# Side chains at the interface of a minibinder and a nuclease-like domain

The starting design was a 64-residue minibinder against a PD-(D/E)XK nuclease-like domain-containing protein from Bradyrhizobium.

Target sequence: MLGGSPERSLIWKDPRGFWKKARPDEIPNDSGDFVDLKSTNSVLYRDTQRSIIDYGYHQQGAMVMEGARALGIPASSFTLLWVESKRPHCVRAQTLKDEDLARGAALNELAAKTFWQCFQSGVWPGPGDDRADAEYVDLPDWYRQSVDDRIKLELREAA

Starting design: MEFIVQKMTKEDLEYARKQVKAASKWYEEYKDYADELSEKSKLLYRVVKTPIPDEMSEFLEENE

Predicted starting complex, target first:
Amino acid sequence: MLGGSPERSLIWKDPRGFWKKARPDEIPNDSGDFVDLKSTNSVLYRDTQRSIIDYGYHQQGAMVMEGARALGIPASSFTLLWVESKRPHCVRAQTLKDEDLARGAALNELAAKTFWQCFQSGVWPGPGDDRADAEYVDLPDWYRQSVDDRIKLELREAA
Amino acid sequence: MEFIVQKMTKEDLEYARKQVKAASKWYEEYKDYADELSEKSKLLYRVVKTPIPDEMSEFLEENE
Repeated sequence: MLGGSPERSLIWKDPRGFWKKARPDEIPNDSGDFVDLKSTNSVLYRDTQRSIIDYGYHQQGAMVMEGARALGIPASSFTLLWVESKRPHCVRAQTLKDEDLARGAALNELAAKTFWQCFQSGVWPGPGDDRADAEYVDLPDWYRQSVDDRIKLELREAA
Repeated sequence: MEFIVQKMTKEDLEYARKQVKAASKWYEEYKDYADELSEKSKLLYRVVKTPIPDEMSEFLEENE
């Protein structure tokens, strides 16, 4: 895919004692400027923003930067190199700002804390895990409307 | 497959195996419920569902 160093997995130890991994597309030489190739349907700016959020590329970048630093590899920036999968195959390079890498790192830290808690306790989350009690359920709008319409009809006829 | 790894003791290797096993078990048991997880648990799922567990498993097998 990219010229230079082959894909490598970075493996390092979290301060809590468990192991973390990241797999950058390429290890930069001395620059610390990581570049990750991403295939996409669209390189339009708003679509790239959505893809970053949906796939967690700011989290990926933050994890790569953390791993590189833990392993003594220079880490300065993380750039997404987008390539459209279909015509016209436009290319766009976007470097994540440090503040958004920091947001990714914060999300990764929340995940790491959750992982650690689960791993230590043996208790792992399932559906509705953010609730202690029963939740309310809404019936679908189409059903609610059908009942409301029927009740209106019955009331008119009774009148 | 190439790895750049912080030095692991024998105990570290066994710990990593337990870790991968636990993460993989949860992933396999709950993957059909991913959309119904809380936002906190979706962050965990994102980390666990990546190919990270598979690559770590390969590393651990190579270092048995």

The binder's short N-terminal strand paired with the target's strand at S9 and I11. Its first helix lay across target F18, W19 and F119 and reached the W124–P127 loop. Its second helix rested against target L107–F115, and its third met target K21 and R23.

All structures and binding effects described here were computed, not measured. Each mutant was made from the best design so far and compared with it.

## The second helix and its surroundings

With R46E/E55Q, the complex seemed more loosely bound in the prediction. Binder R46 had hydrogen-bonded to target Q59 and the backbone of D54, whereas glutamate found no steady partner. Q55 still touched target K21 and R23 but gave up both salt bridges. Either loss could have mattered.

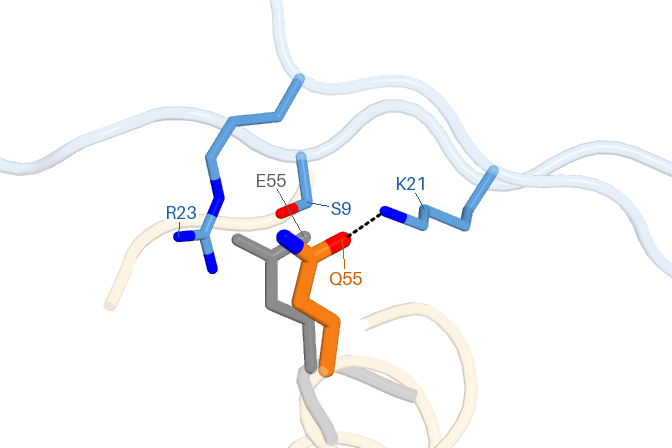
E55Q beside target S9, K21 and R23, with the old side chain gray, the new one orange and target residues blue. These views use one predicted model apiece and draw its polar contacts as dashes; the text counts only contacts that most of the models share.

V47F/P51V was predicted to enhance affinity, and became the best design so far. V47 had touched only target A111, but phenylalanine also reached F18, K20, M63, A112 and F115, apparently filling a largely hydrophobic pocket. Valine at 51, which has the backbone NH that proline lacks, bonded to the backbone of target K21 and touched M63. Both mutations were carried forward.

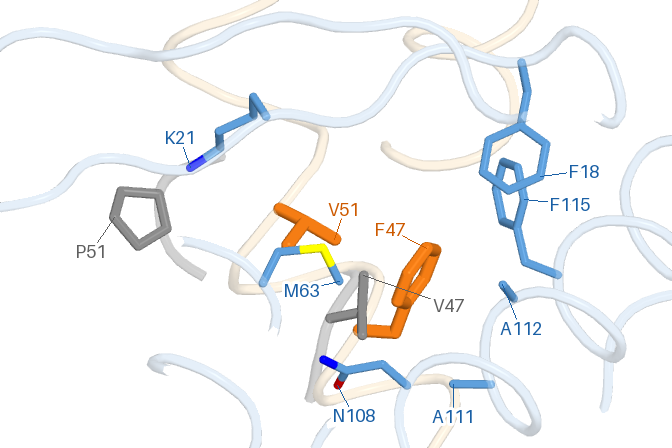
V47F/P51V among target F18, K21, M63, A111 and F115.

The A16H/S38F mutant was predicted to bind far less tightly. Histidine kept alanine's contact with target W19, while F38 left target D130 for G128 and R131. A large ring may suit this polar loop poorly, although the contacts did not explain so large a drop.

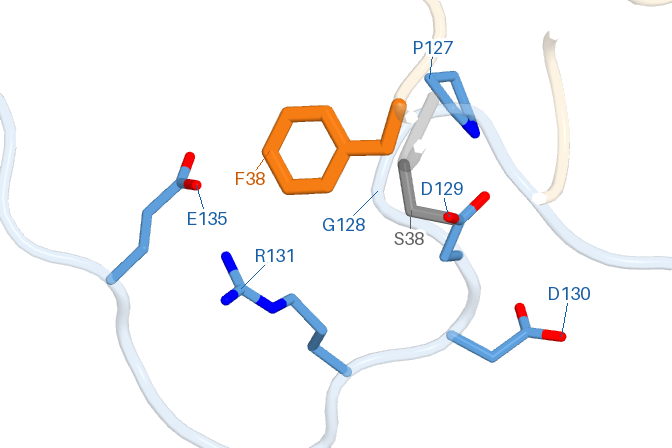
S38F by target G128, D130 and R131.

Y15I/F47V made the predicted interaction weaker. Binder Y15 had lain against target F18, W116 and F119, whereas isoleucine only grazed the surface. Valine at 47 again reached just target A111, so both positions lost aromatic contact.

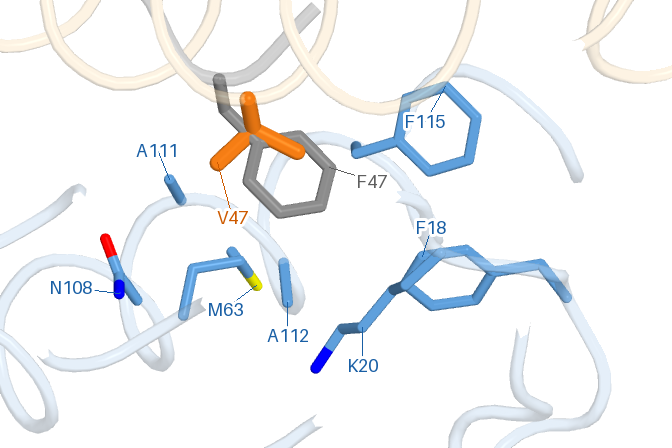
F47V among target F18, M63, A111 and F115.

With E2L/L44E, the modelled complex seemed far more loosely bound. Leucine at 2 kept the backbone bond to target S9 but lost the salt bridge to R8. Binder L44 had nestled among target T114, F115, W124 and P125, and glutamate retained only T114. Placing a charge in that nonpolar patch was probably costly.

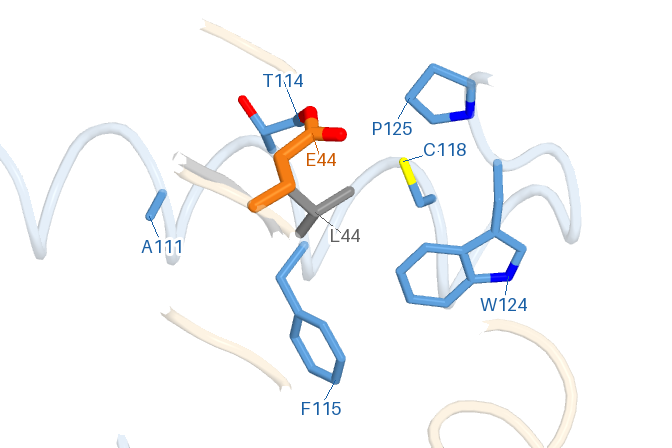
L44E facing target T114, F115, W124 and P125.

## Aromatic contacts and the pocket at position 47

F3L/Y30F was roughly neutral for predicted affinity and was not kept. Leucine at 3 held on to target I11 while losing S9. F30 lay on target G126 and P127 as tyrosine had, suggesting that the hydroxyl added little.

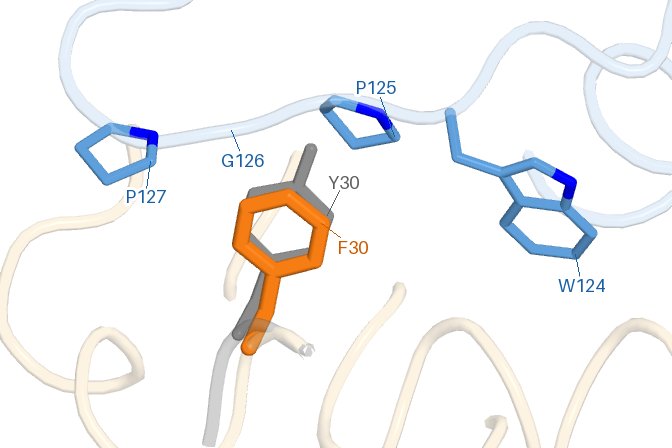
Y30F against target G126 and P127.

The F47V/V51Q mutant bound less tightly in the prediction. Position 47 was again left with only target A111. Glutamine at 51 still touched target M63, but the backbone bond to K21 disappeared.

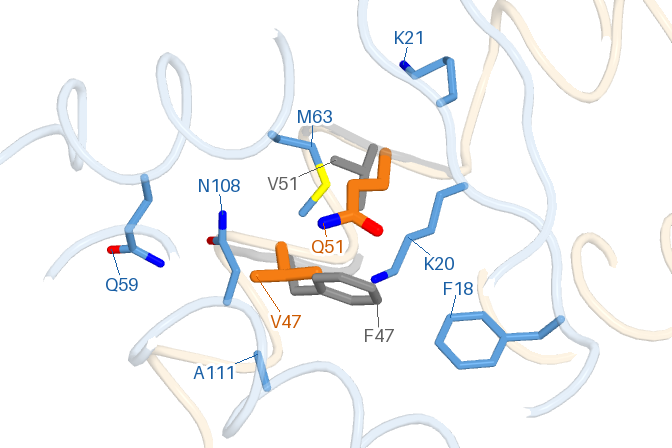
F47V/V51Q near target F18, K21, M63 and A111.

Relative to the best design so far, F47I/I52W weakened the predicted interaction. Isoleucine at 47, like valine, reached only target A111. Binder I52 had touched target F115, but tryptophan made no lasting contact, so extra bulk did not mean extra interface.

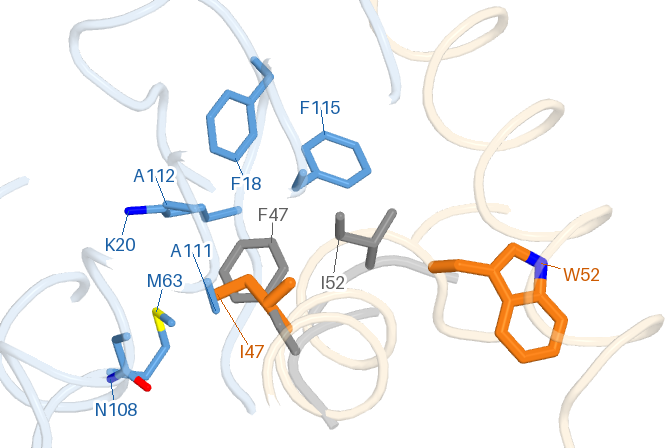
F47I/I52W near target F18, M63, A111 and F115.

With L43V/F47M, the computed complex seemed far more loosely bound. V43 kept leucine's partners, target L107 and A111. Methionine retained most of the pocket contacts, exchanging target F18 for N108. Nearby, binder K40 and S41 lost touch with target T114 and P125. These modest differences did not account for the size of the loss.

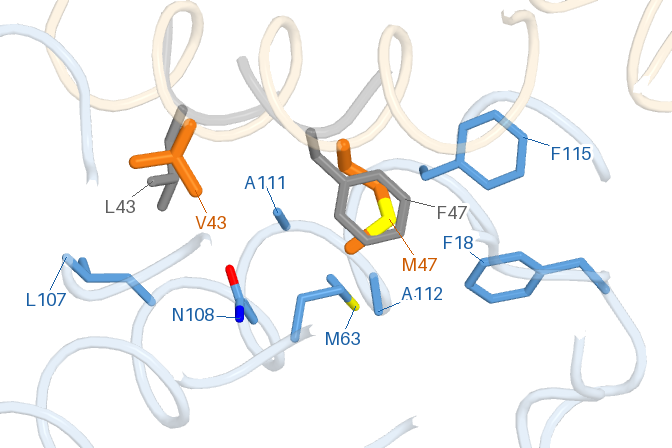
L43V/F47M among target F18, L107, N108, A111 and F115.

## The first helix and the charged contacts

D12L/A22T was predicted to reduce affinity sharply. Leucine at 12 still touched target W19 but could not replace aspartate's salt bridge to K13. Threonine at 22 met target W124 instead of F119. The lost charge pair and the branched side chain in a helix were both plausible causes.

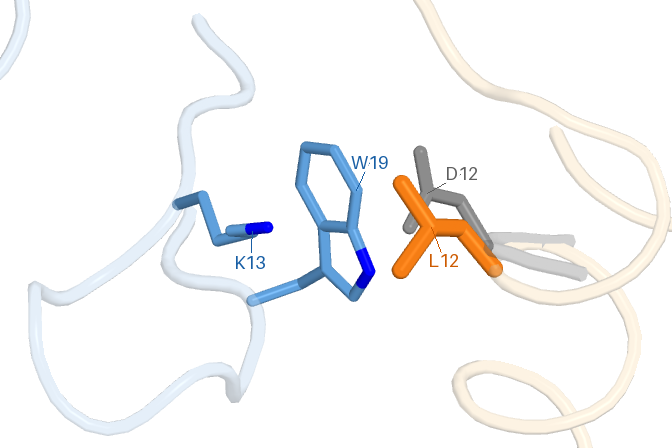
D12L beside target K13 and W19.

The E2K/S38D mutant was predicted to bind about as tightly as the best design so far, and was set aside. Lysine lost the salt bridge to target R8 while keeping the backbone bond to S9, and D38 sat near the like-charged target D130. This tolerance at position 2 pointed to L44E as the likelier cause of the E2L/L44E loss.

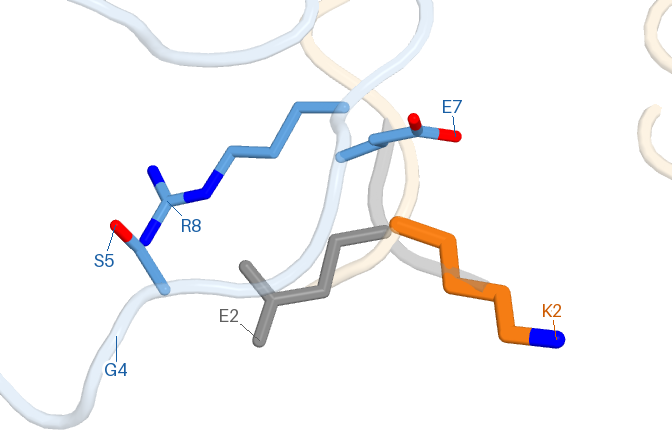
E2K near target E7 and R8.

Y15L/S41G strengthened the predicted interaction, and both mutations were carried forward. Leucine kept only target F119 of tyrosine's three partners, and glycine merely brushed target P125, which serine had rested on. Binder K18 gained contact with target F119 and binder L37 with P127. The helices may have settled differently, but the contacts offered no clear explanation.

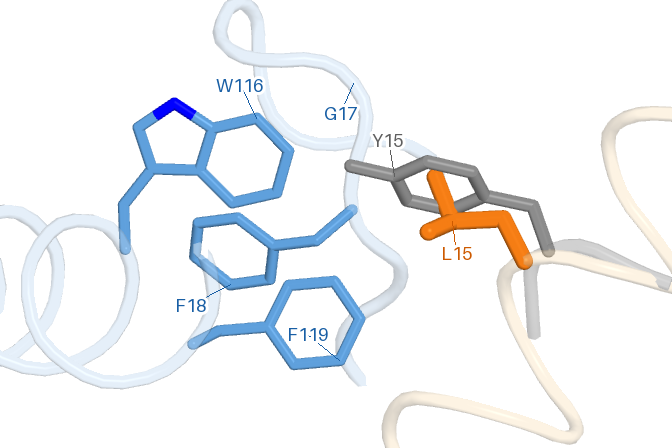
Y15L by target F18, W116 and F119.

With L15T/E55G, the modelled complex seemed just as tightly bound, and the best design so far stood. Threonine only skimmed target F119, and glycine abandoned the salt bridges to K21 and R23. Those bridges appeared dispensable, which made R46E the stronger suspect in R46E/E55Q.

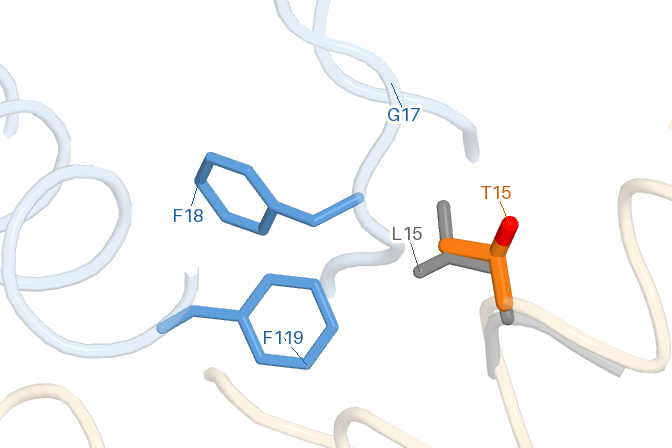
L15T near target G17, F18 and F119.

## The strand pairing and the flanking loops

I4K/W26F was predicted to reduce affinity. Lysine preserved the strand's backbone bonds but lost target L71 and brought a positive charge near R8. F26 still lay on target W124 and P125, yet lacked the indole NH that had bonded to the P125 backbone. The two costs could not be separated.

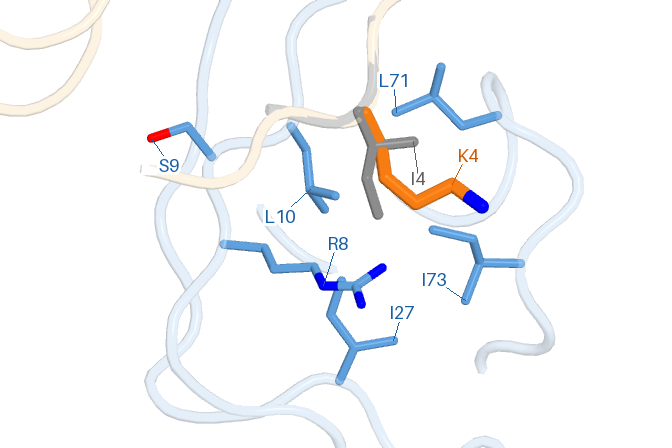
I4K among target R8, L10, L71 and I73.

The K7D/E55D mutant bound about equally tightly in the prediction and was not adopted. Position 7 scarcely reached target W19 with either charge. The shorter D55 kept the salt bridge to target K21, lost R23 and gained a hydrogen bond to S9.

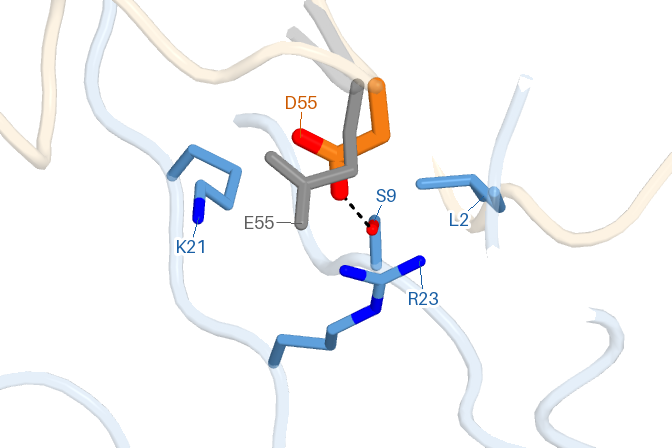
E55D beside target S9, K21 and R23.

E2W/M8F left the predicted interaction neither stronger nor weaker, so it was not retained. Tryptophan leaned on target R8 with the backbone bond to S9 intact, and F8 took over methionine's contact with target W19. The larger rings brought no evident benefit.

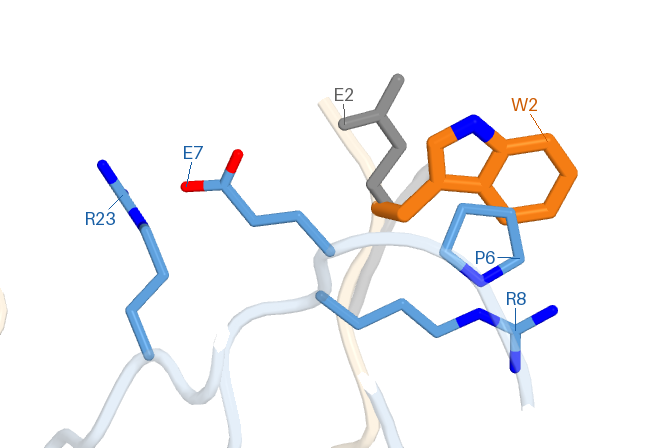
E2W near target R8 and R23.

With I4L/L37M, the computed complex seemed about as tightly bound, and neither mutation was kept. Leucine at 4 lost target L71 and I73 but retained R8, L10 and the strand pairing. M37 shifted from target G126 and P127 to P125 and G126. Both sites apparently accepted another nonpolar side chain.

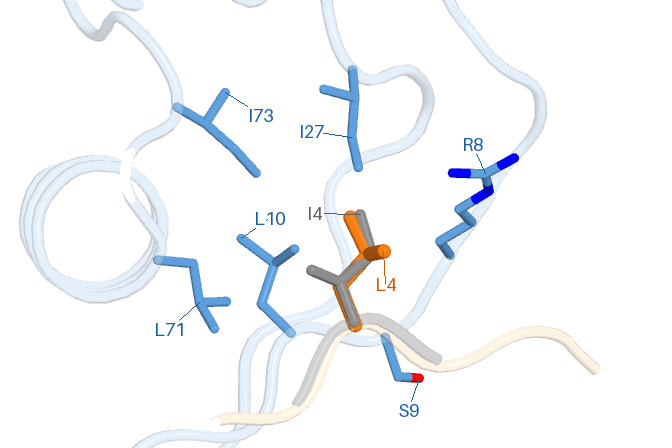
I4L among target R8, L10, L71 and I73.

L37F/F47V was predicted to lower affinity. F37 covered target G126 and P127 as leucine had, while V47 once more touched only A111. As in the other F47V mutants, the vacated pocket was the likely cause.

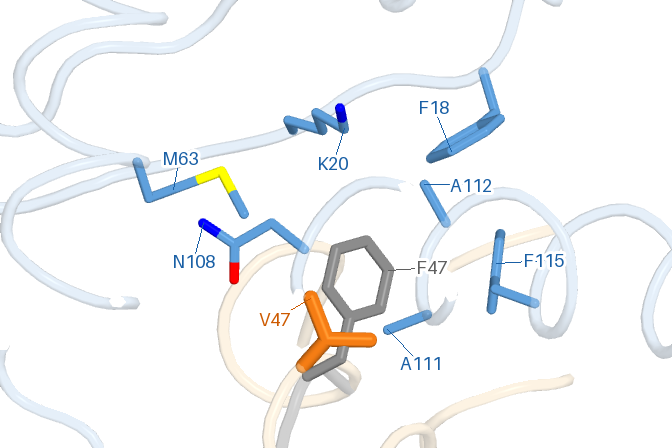
F47V facing target F18, K20, M63, A111 and F115.

## What the target wants from a binder

The best design overall carried Y15L/S41G/V47F/P51V and was predicted to bind far more tightly than the start, with a confidently modelled interface. In that structure, binder T50 made the backbone bond to target K21, and V51 lay against F18 and F115.

Final design: MEFIVQKMTKEDLELARKQVKAASKWYEEYKDYADELSEKGKLLYRFVKTVIPDEMSEFLEENE

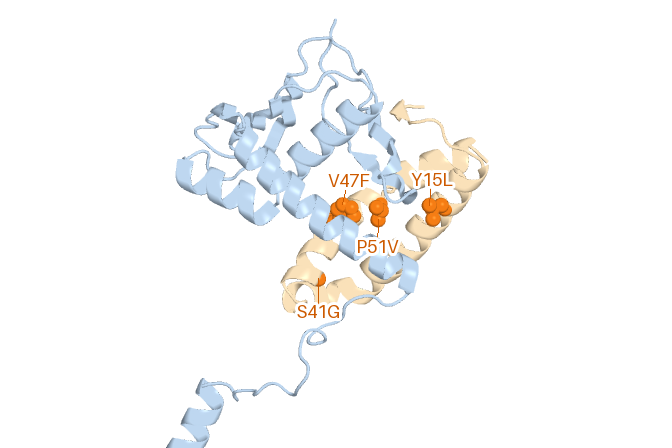
The whole final complex, with the target pale blue, the binder pale orange and side chains that differ from the start as orange spheres.

The predictions favored, most consistently, phenylalanine at binder position 47, in the pocket lined by target F18, K20, M63, A111, A112 and F115. Every mutant with valine, isoleucine or methionine in its place fared worse, though each carried a second mutation. Leucine at 44 suited the neighboring patch at target F115, W124 and P125, and a nonpolar residue at 4 suited target L10 beside the strand pairing.

Among polar contacts, the predictions favored keeping binder R46 against target D54 and Q59, binder D12 against K13, and binder W26 bonded to P125, with the same caution about paired mutations. Valine at 51, leucine at 15 and glycine at 41 belonged to favorable pairs, but none earned separate credit. Positions 2 and 55 tolerated varied side chains, even without their salt bridges.

The changes to avoid, on these predictions, were a smaller side chain at 47, a charge at 4 or 44, and the loss of those polar anchors. Added bulk at 16, 22, 38 or 52 and a shorter side chain at 43 were also suspect, each having appeared in a mutant with weaker predicted binding.